# Mutating a minibinder against a NUDIX domain-containing protein

The target is a bacterial NUDIX domain-containing protein.

Target sequence: MDEKDYIPYMRKMIGHKRMLTVGLCCLILNEKNQLLLEKRTDNGLYCIPGGSLDFDETVIEGVKREVREETGILLKEVSLFMIQSGSKMQLSYPNGDVTDYMDLCFIARVDSKDIDLNKEHDDESSLIAFYDLDKLPKEEELLRGTKAMIDKLLKEDYSITVD

Starting binder: MRRRGSRPRTEAERRQLRRLARRYFGQLSMREVRRYGADLVAYFDVYARGLDRDPDQVRRDKEALRRLLR

This is the structural model for those sequences.
């Protein structure tokens, strides 16, 4: 583990105590206007690809890194789309870890012909695919926080929303 | 991620790794657990500290993780 890995660094010092984590995710749309979703194998819920900000990187560098690590996609330009925070973004884990996320959601466009979703994807942790916007999973199938991002996208509201 | 010269994990081993990761490493994703590998086993006692767990089970779980994350 590298000293730049924020979560292990913090857990080493504070154990299982509550912490604040900067979350990063990206709505990724292909040329057919299909949205990339990740279905987690651990809970069966759909979410937007992403992860956590680490030390020594900007939020733009972080979201590009997380998307590359999760999907193999090399994002070029990303735009801030939404910030979500507060108690609705608190997650509890089976080992007793608790974190509040300040989640920075970005949006990007990609060309699907330049993408191989199987190349670097960890299929033991999740399944990833592009979905038509009129065939998205129902709200009860979405990880908390995901519905708000999808609802805003479907309204074609590309302004920056801060909660 | 690349296998390290050993055979791929069986389905049973993958399920066991997921169960142990959820039990001890909580916030870490399975991708991070696999990427950290043996380093995470070296930090196991930090993650196990403060959990209300049977000490014998914790010891057996550490040994299983050492094998699974080799």
């Amino acid at each position: 583990m590298d000293e730049k890995d924020y979560i292990p660094y913090m857990r080493k010092m504070i154990g299982h105590k509550r912490m604040l984590t900067v979350g990063l995710c990206c709505l990724i749309l292909n040329e057919k206007n299909q949205l990339l979703l990740e279905k987690r194998t651990d809970n069966g819920l759909y979410c937007i690809p992403g992860g956590s900000l680490d030390f020594d990187e900007t939020v733009i560098e972080g979201v590009k890194r997380e998307v590359r690590e999760e999907t193999g996609i090399l994002l070029k330009e990303v735009s801030l789309f939404m910030i979500q925070s507060g108690s609705k973004m608190q997650l509890s884990y089976p080992n007793g870890d608790v974190t509040d996320y300040m989640d920075l959601c970005f949006i990007a466009r990609v060309d699907s012909k330049d993408i191989d979703l199987n190349k670097e994807h960890d299929d033991e942790s999740s399944l990833i695919a592009f979905y038509d916007l009129d065939k998205l999973p129902k709200e009860e199938e979405l990880l908390r926080g995901t519905k708000a991002m999808i609802d805003k996208l479907l309204k074609e509201d590309y302004s920056i929303t801060v909660d | 991620m690349r296998r390290r010269g050993s055979r791929p994990r069986t389905e049973a081993e993958r399920r066991q790794l997921r169960r142990l990761a959820r039990r001890y490493f909580g916030q870490l994703s399975m991708r991070e657990v696999r990427r950290y590998g043996a380093d995470l086993v070296a930090y196991f006692d930090v993650y196990a500290r403060g959990l209300d767990r049977d000490p014998d089970q914790v010891r057996r779980d550490k040994e299983a993780l050492r094998r699974l994350l080799r």

All structures and binding changes here are computed predictions, not measurements.

## Step 1: Gln27 to Thr and Leu40 to Val

Problem: How is binding expected to change with these two binder mutations?

Solution: It is likely impaired, so the starting design remains the baseline. Gln27, in a binder loop, rests against target Ile7, Tyr93 and Thr99 and hydrogen-bonds to Arg11, Thr21 and Asp97. The shorter Thr keeps several contacts but misses target Tyr93 and Thr21. In binder helix 3, Val40 loses Leu40's contact with target Met1. Either shortening could be responsible.

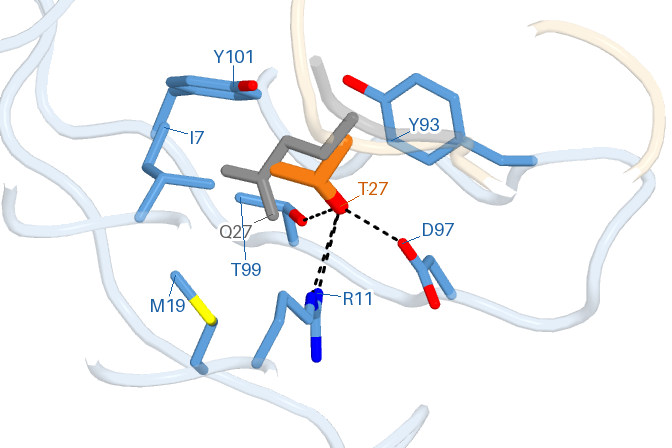
Gln27 to Thr near target Ile7, Arg11 and Tyr93, with the old side chain gray, the new one orange and target residues blue. Dashes in these pictures mark polar contacts in a single prediction; a bond that most other predictions lack is treated as absent in the text.

## Step 2: Gln27 to Asp and Tyr47 to Leu

Problem: Suppose the binder takes both mutations. What happens to predicted binding?

Solution: It probably weakens, and the model cannot place the variant reliably. Asp27 would bring a negative charge near target Asp97, while Leu47 replaces a helix 3 ring lying against target Arg11. Both are plausible costs.

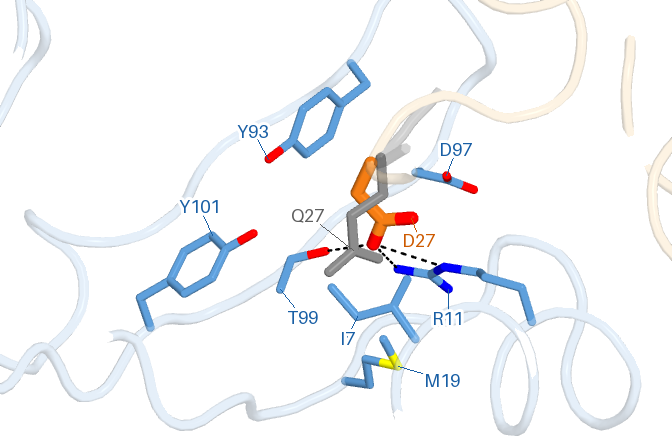
Gln27 to Asp near target Arg11, Asp97 and Thr99.

## Step 3: Met30 to Leu

Problem: Is this mutation in binder helix 2 predicted to be favourable or unfavourable?

Solution: Neither; it looks neutral and is not kept. Met30 only grazes target Ser125, and Leu sits more closely against it. Elsewhere, the binder gains contacts with target Thr41 and Asp42 but loses Pro94, apparently an even trade.

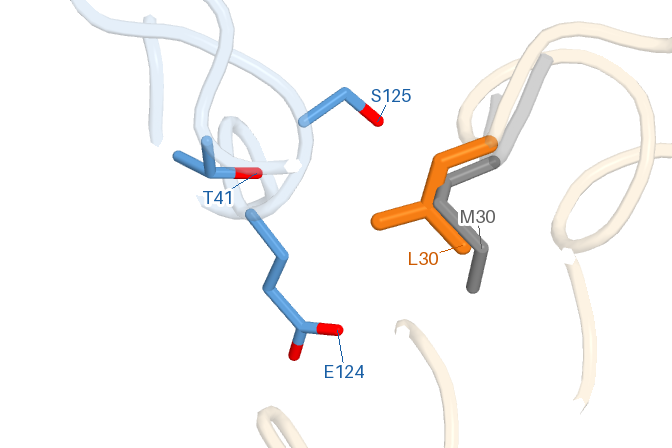
Met30 to Leu near target Thr41, Glu124 and Ser125.

## Step 4: Gln27 to Arg

Problem: Does predicted binding get better or worse with Arg at binder position 27?

Solution: Much worse, most likely, with no dependable binding arrangement. Gln's neutral amide can both donate and accept hydrogen bonds. Arg is longer, positive and only a donor, which may suit a site beside target Arg11 poorly.

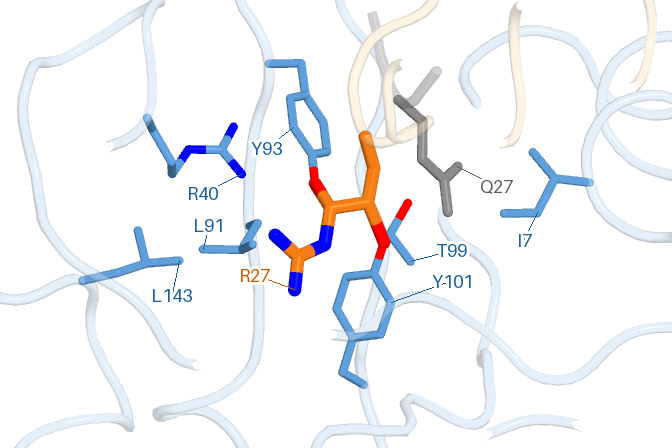
Gln27 to Arg near target Ile7, Tyr93 and Tyr101.

## Step 5: Leu28 to Arg and Arg34 to Asn

Problem: Is this pair an upgrade over the baseline?

Solution: No, it is predicted to be a large downgrade, and the binder's placement becomes uncertain. Arg28 puts a charge where the loop's Leu meets hydrophobic target Ile7. In binder helix 2, Asn34 removes the charge that forms salt bridges with target Asp122 and Glu124. Their effects cannot be separated.

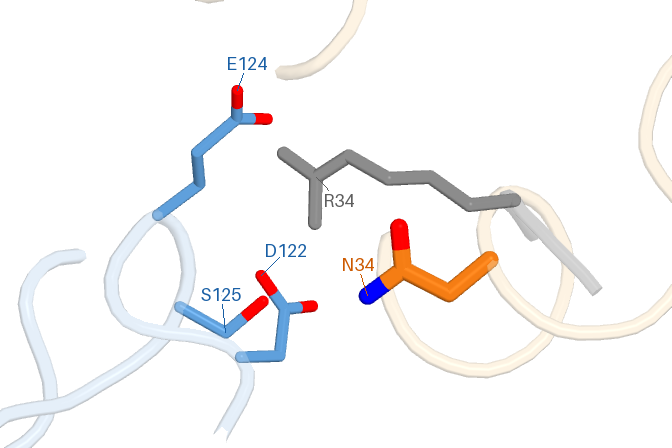
Arg34 to Asn, laid onto the baseline's pose, near target Asp122, Glu124 and Ser125.

## Step 6: Arg34 to Phe and Arg35 to Pro

Problem: What binding outcome is expected when both binder arginines are replaced?

Solution: Binding is likely severely impaired, and no trustworthy complex emerges. Neither replacement can form the original salt bridges, from Arg34 to target Asp122 and Glu124 and from Arg35 to target Asp5. Proline may also disrupt binder helix 2.

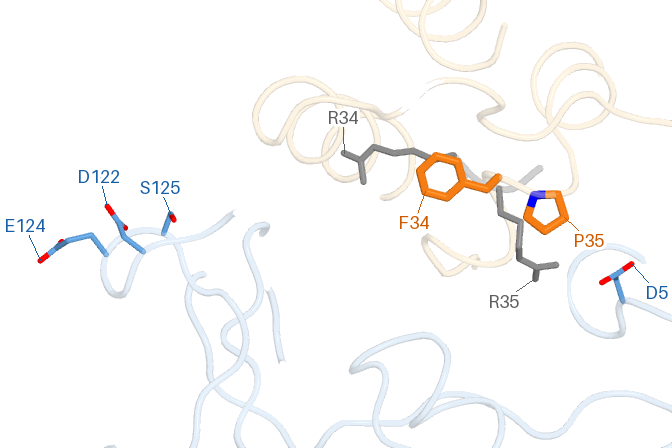
Arg34 to Phe and Arg35 to Pro near target Asp5, Asp122 and Glu124.

## Step 7: Gly26 to Pro

Problem: Suppose this mutation enters the binder loop. What happens to predicted binding?

Solution: It probably weakens, with the docking left in doubt. Gly26 only brushes target Tyr93, Asn95 and Asp97. Its value may lie in allowing a backbone shape that positions binder Gln27, a shape that rigid proline could prevent.

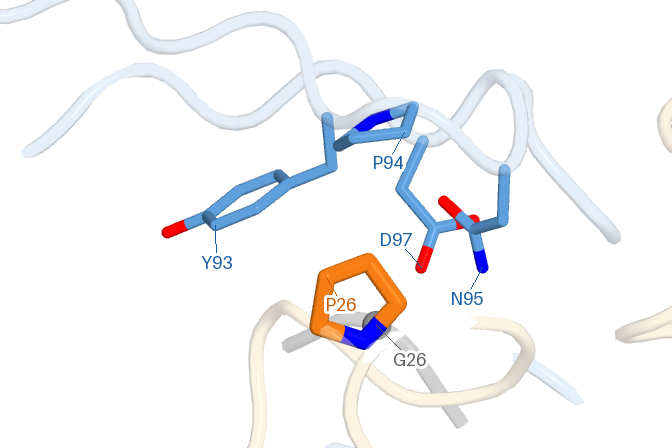
Gly26 to Pro near target Tyr93, Asn95 and Asp97.

## Step 8: Gln27 to Phe and Leu40 to Phe

Problem: Are these two aromatic mutations predicted to be favourable or unfavourable?

Solution: Strongly unfavourable, and the model finds no convincing fit. Phe27 cannot reproduce Gln's side-chain hydrogen bonds to target Arg11 and Thr21, and Phe40 adds bulk beside target Met1. Every replacement of binder Gln27 so far fares worse, although only Arg is tested alone.

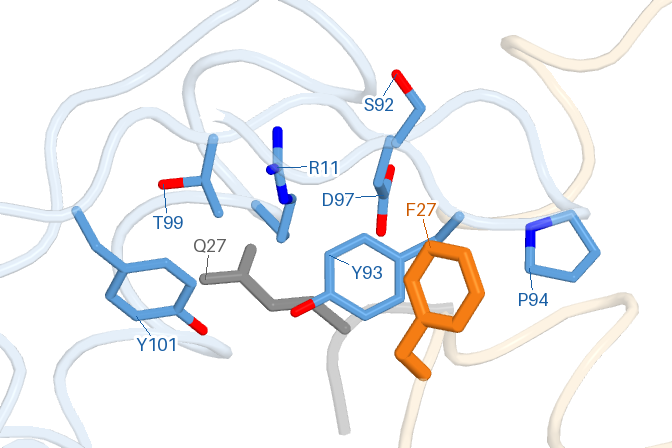
Gln27 to Phe, laid onto the baseline's pose, near target Arg11, Tyr93 and Asp97.

## Step 9: Tyr36 to Leu and Tyr43 to Asp

Problem: Does predicted binding get better or worse when both binder tyrosines are replaced?

Solution: Better, most likely, and this variant becomes the baseline. In binder helix 2, Tyr36 contacts target Met1, Asp5 and Pro8, whereas Leu keeps only Pro8. In helix 3, Asp43 gives up target Met1 and turns Tyr's hydrogen bond with target Lys12 into a salt bridge. Binder Glu32 also reaches target Pro8, though close to the like-charged Asp54. The new charge pair is a plausible benefit, but neither mutation is isolated.

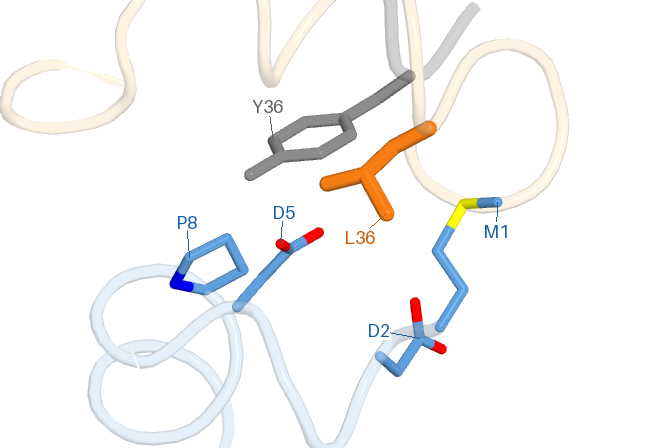
Tyr36 to Leu near target Met1, Asp5 and Pro8.

## Step 10: Leu28 to Met

Problem: Is this mutation in the binder loop an upgrade over the baseline?

Solution: Yes, it is a predicted upgrade and joins Leu36 and Asp43 in the baseline. Leu28 now lies against target Pro8 and Arg11, while Met keeps only Pro8. However, binder Tyr47 gains contact with target Pro8, and binder Arg18 with target Thr41. The flexible, unbranched Met may let the surrounding interface settle better.

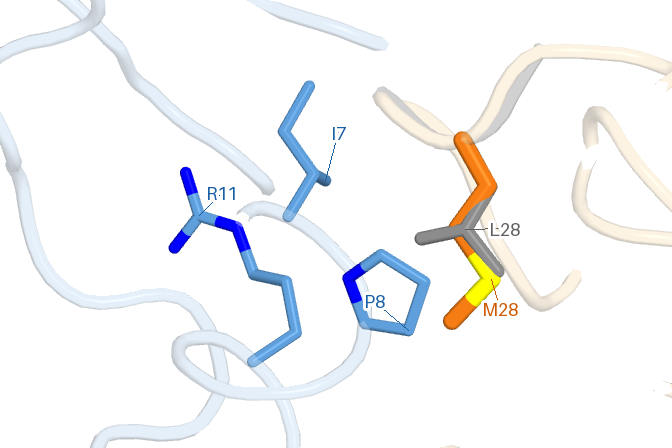
Leu28 to Met near target Ile7, Pro8 and Arg11.

## Step 11: Asp39 to Tyr and Tyr47 to Ala

Problem: What binding outcome is expected from these mutations in binder helix 3?

Solution: Binding is likely much impaired. Asp39 scarcely meets target Met1, and Tyr39 finds no stable partner. Tyr47 covers target Pro8, Arg11 and Lys12 and hydrogen-bonds to Pro8's backbone, whereas Ala merely skims target His16. Binder Arg49 also loses its backbone hydrogen bond to that histidine. Losing the ring is the likelier cause, though it is not tested alone.

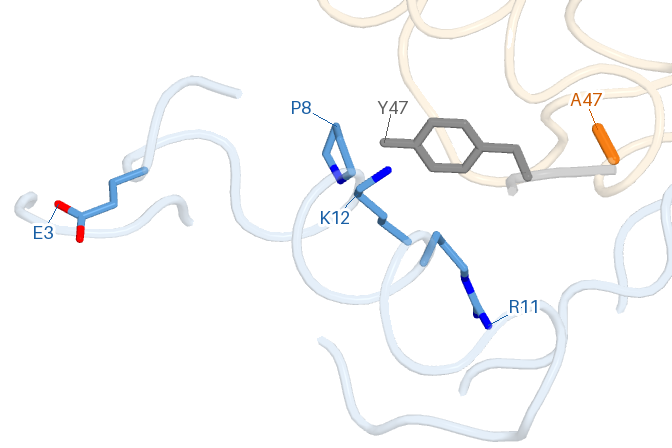
Tyr47 to Ala near target Pro8, Arg11 and Lys12.

## Step 12: Gly26 to Phe and Glu32 to Met

Problem: Suppose both mutations enter the baseline. What happens to predicted binding?

Solution: It probably weakens greatly. Phe26 presses against target Tyr93, Pro94 and Asn95. In binder helix 2, Met32 removes Glu's repulsion with target Asp5 and Asp54 and adds hydrophobic contact with Ile7. But the binder shifts, losing hydrogen bonds from its Tyr24 to target Asn95 and from its Gln27 to target Thr21. The added contacts apparently cannot repay that displacement.

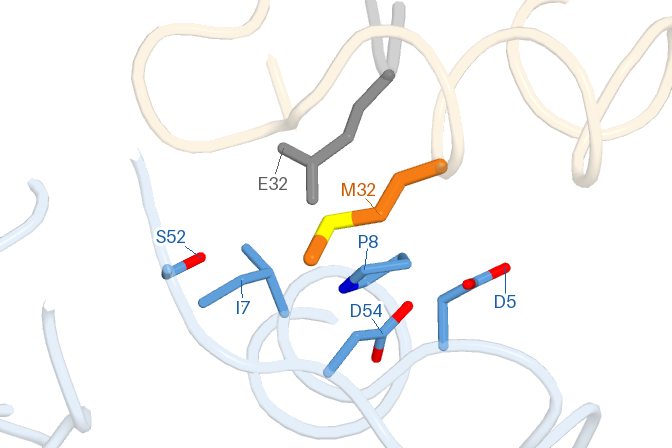
Glu32 to Met near target Asp5, Ile7, Pro8 and Asp54.

## Step 13: Glu11 to Asp and Arg23 to Tyr

Problem: Are these mutations in binder helix 1 predicted to be favourable or unfavourable?

Solution: Unfavourable. The shorter Asp11 loses Glu's faint contact with target Ser125, and Tyr23, like Arg, only grazes target Asn95. Binder Arg18 leaves target Thr41, but these small changes explain little.

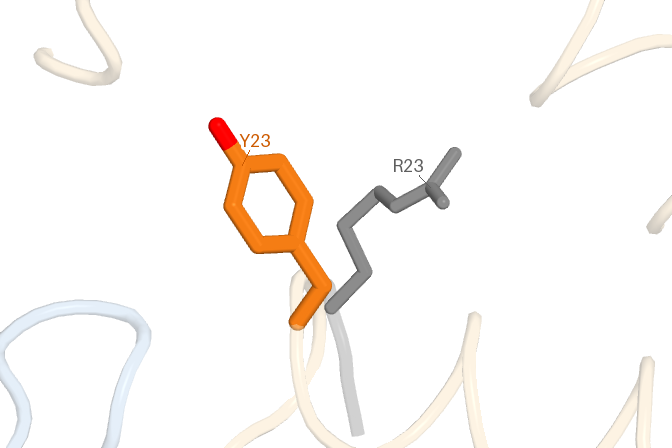
Arg23 to Tyr, with no target residue close enough to be drawn.

## Step 14: Arg23 to Tyr

Problem: Does predicted binding get better or worse with this binder mutation alone?

Solution: Worse, most likely, so it carries a cost even without Asp11. Tyr23 gains a backbone hydrogen bond with target Asn95, and binder Arg22 forms a salt bridge with target Asp42, while binder Arg18 again leaves target Thr41. Losing a positive charge near an acidic surface may matter, but the contacts do not settle it.

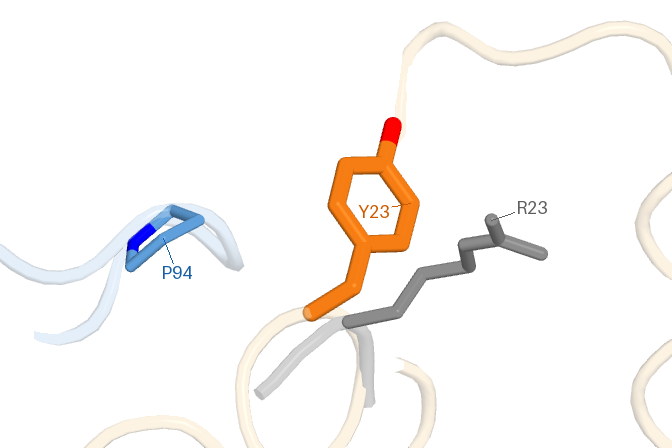
Arg23 to Tyr near target Pro94.

## Step 15: Tyr24 to Ser and Asp43 to Ser

Problem: Is this pair an upgrade over the baseline?

Solution: No, it is a steep predicted downgrade, leaving the complex poorly defined. Ser43 cannot keep the salt bridge with target Lys12. Tyr24, in binder helix 1, bonds to target Asn95 through its backbone, which Ser retains, so its ring may instead support the binder's shape. Either mutation could contribute.

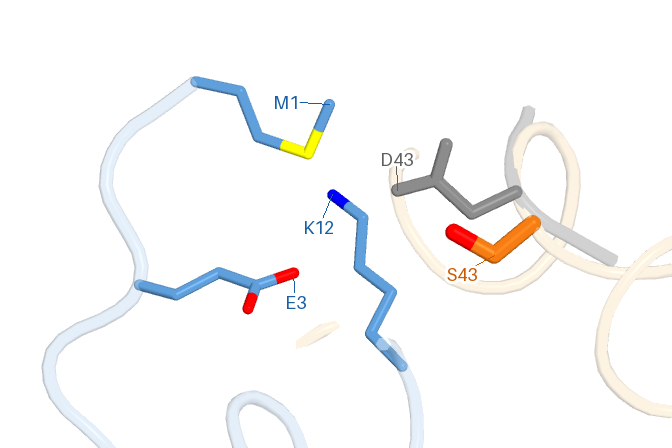
Asp43 to Ser, laid onto the baseline's pose, near target Met1, Glu3 and Lys12.

## Step 16: Leu36 to Phe

Problem: What binding outcome is expected with Phe at binder position 36?

Solution: Binding is likely impaired, and Leu stays. Phe keeps target Pro8 and reaches Met1 and Asp5, much as the original Tyr does, while binder Arg18 loses target Thr41. A ring here may seat the binder less well despite touching more of the target.

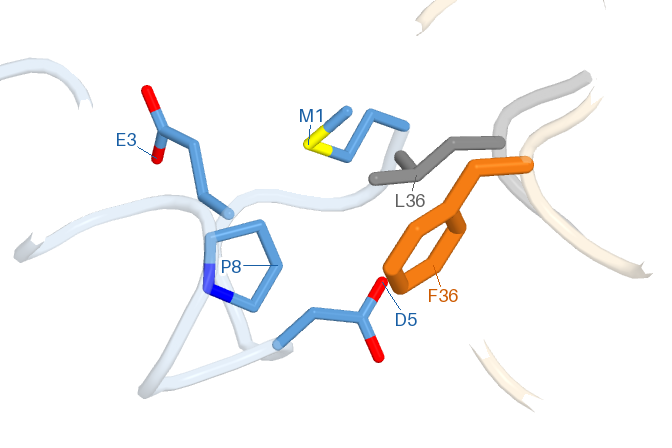
Leu36 to Phe near target Met1, Asp5 and Pro8.

## The resulting design

The best design comes from step 10 and carries Leu28 to Met, Tyr36 to Leu and Tyr43 to Asp. It is predicted to bind far better than the start, with a confidently modelled interface.

Final binder: MRRRGSRPRTEAERRQLRRLARRYFGQMSMREVRRLGADLVADFDVYARGLDRDPDQVRRDKEALRRLLR

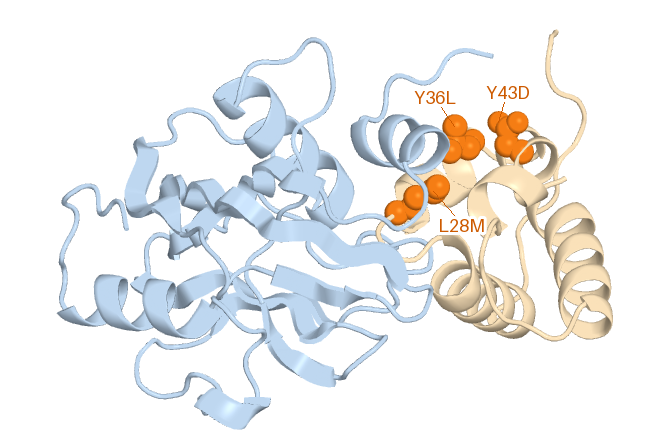
The whole final complex, with the target pale blue, the binder pale orange and side chains that differ from the start as orange spheres.

## What this target wants from a binder

The predictions favor Gln at binder position 27, hydrogen-bonding to target Arg11, Thr21 and Asp97, with a flexible Gly at 26. Around target Pro8, they favor Met at binder position 28, Leu at 36 and Tyr at 47. They also favor matched charges: binder Asp43 faces target Lys12, and binder Arg31, Arg34 and Arg35 face target Glu69, Asp123 and Asp5, respectively. Support for positions 34, 35, 43 and 47 comes from paired mutations, and position 31 is untested.

The predictions argue against replacing binder Gln27 or Gly26, removing those salt bridges, shrinking Tyr47, or placing an aromatic ring at binder position 23 or 36. Extra contacts alone are a poor guide to predicted binding, especially when they displace existing hydrogen bonds.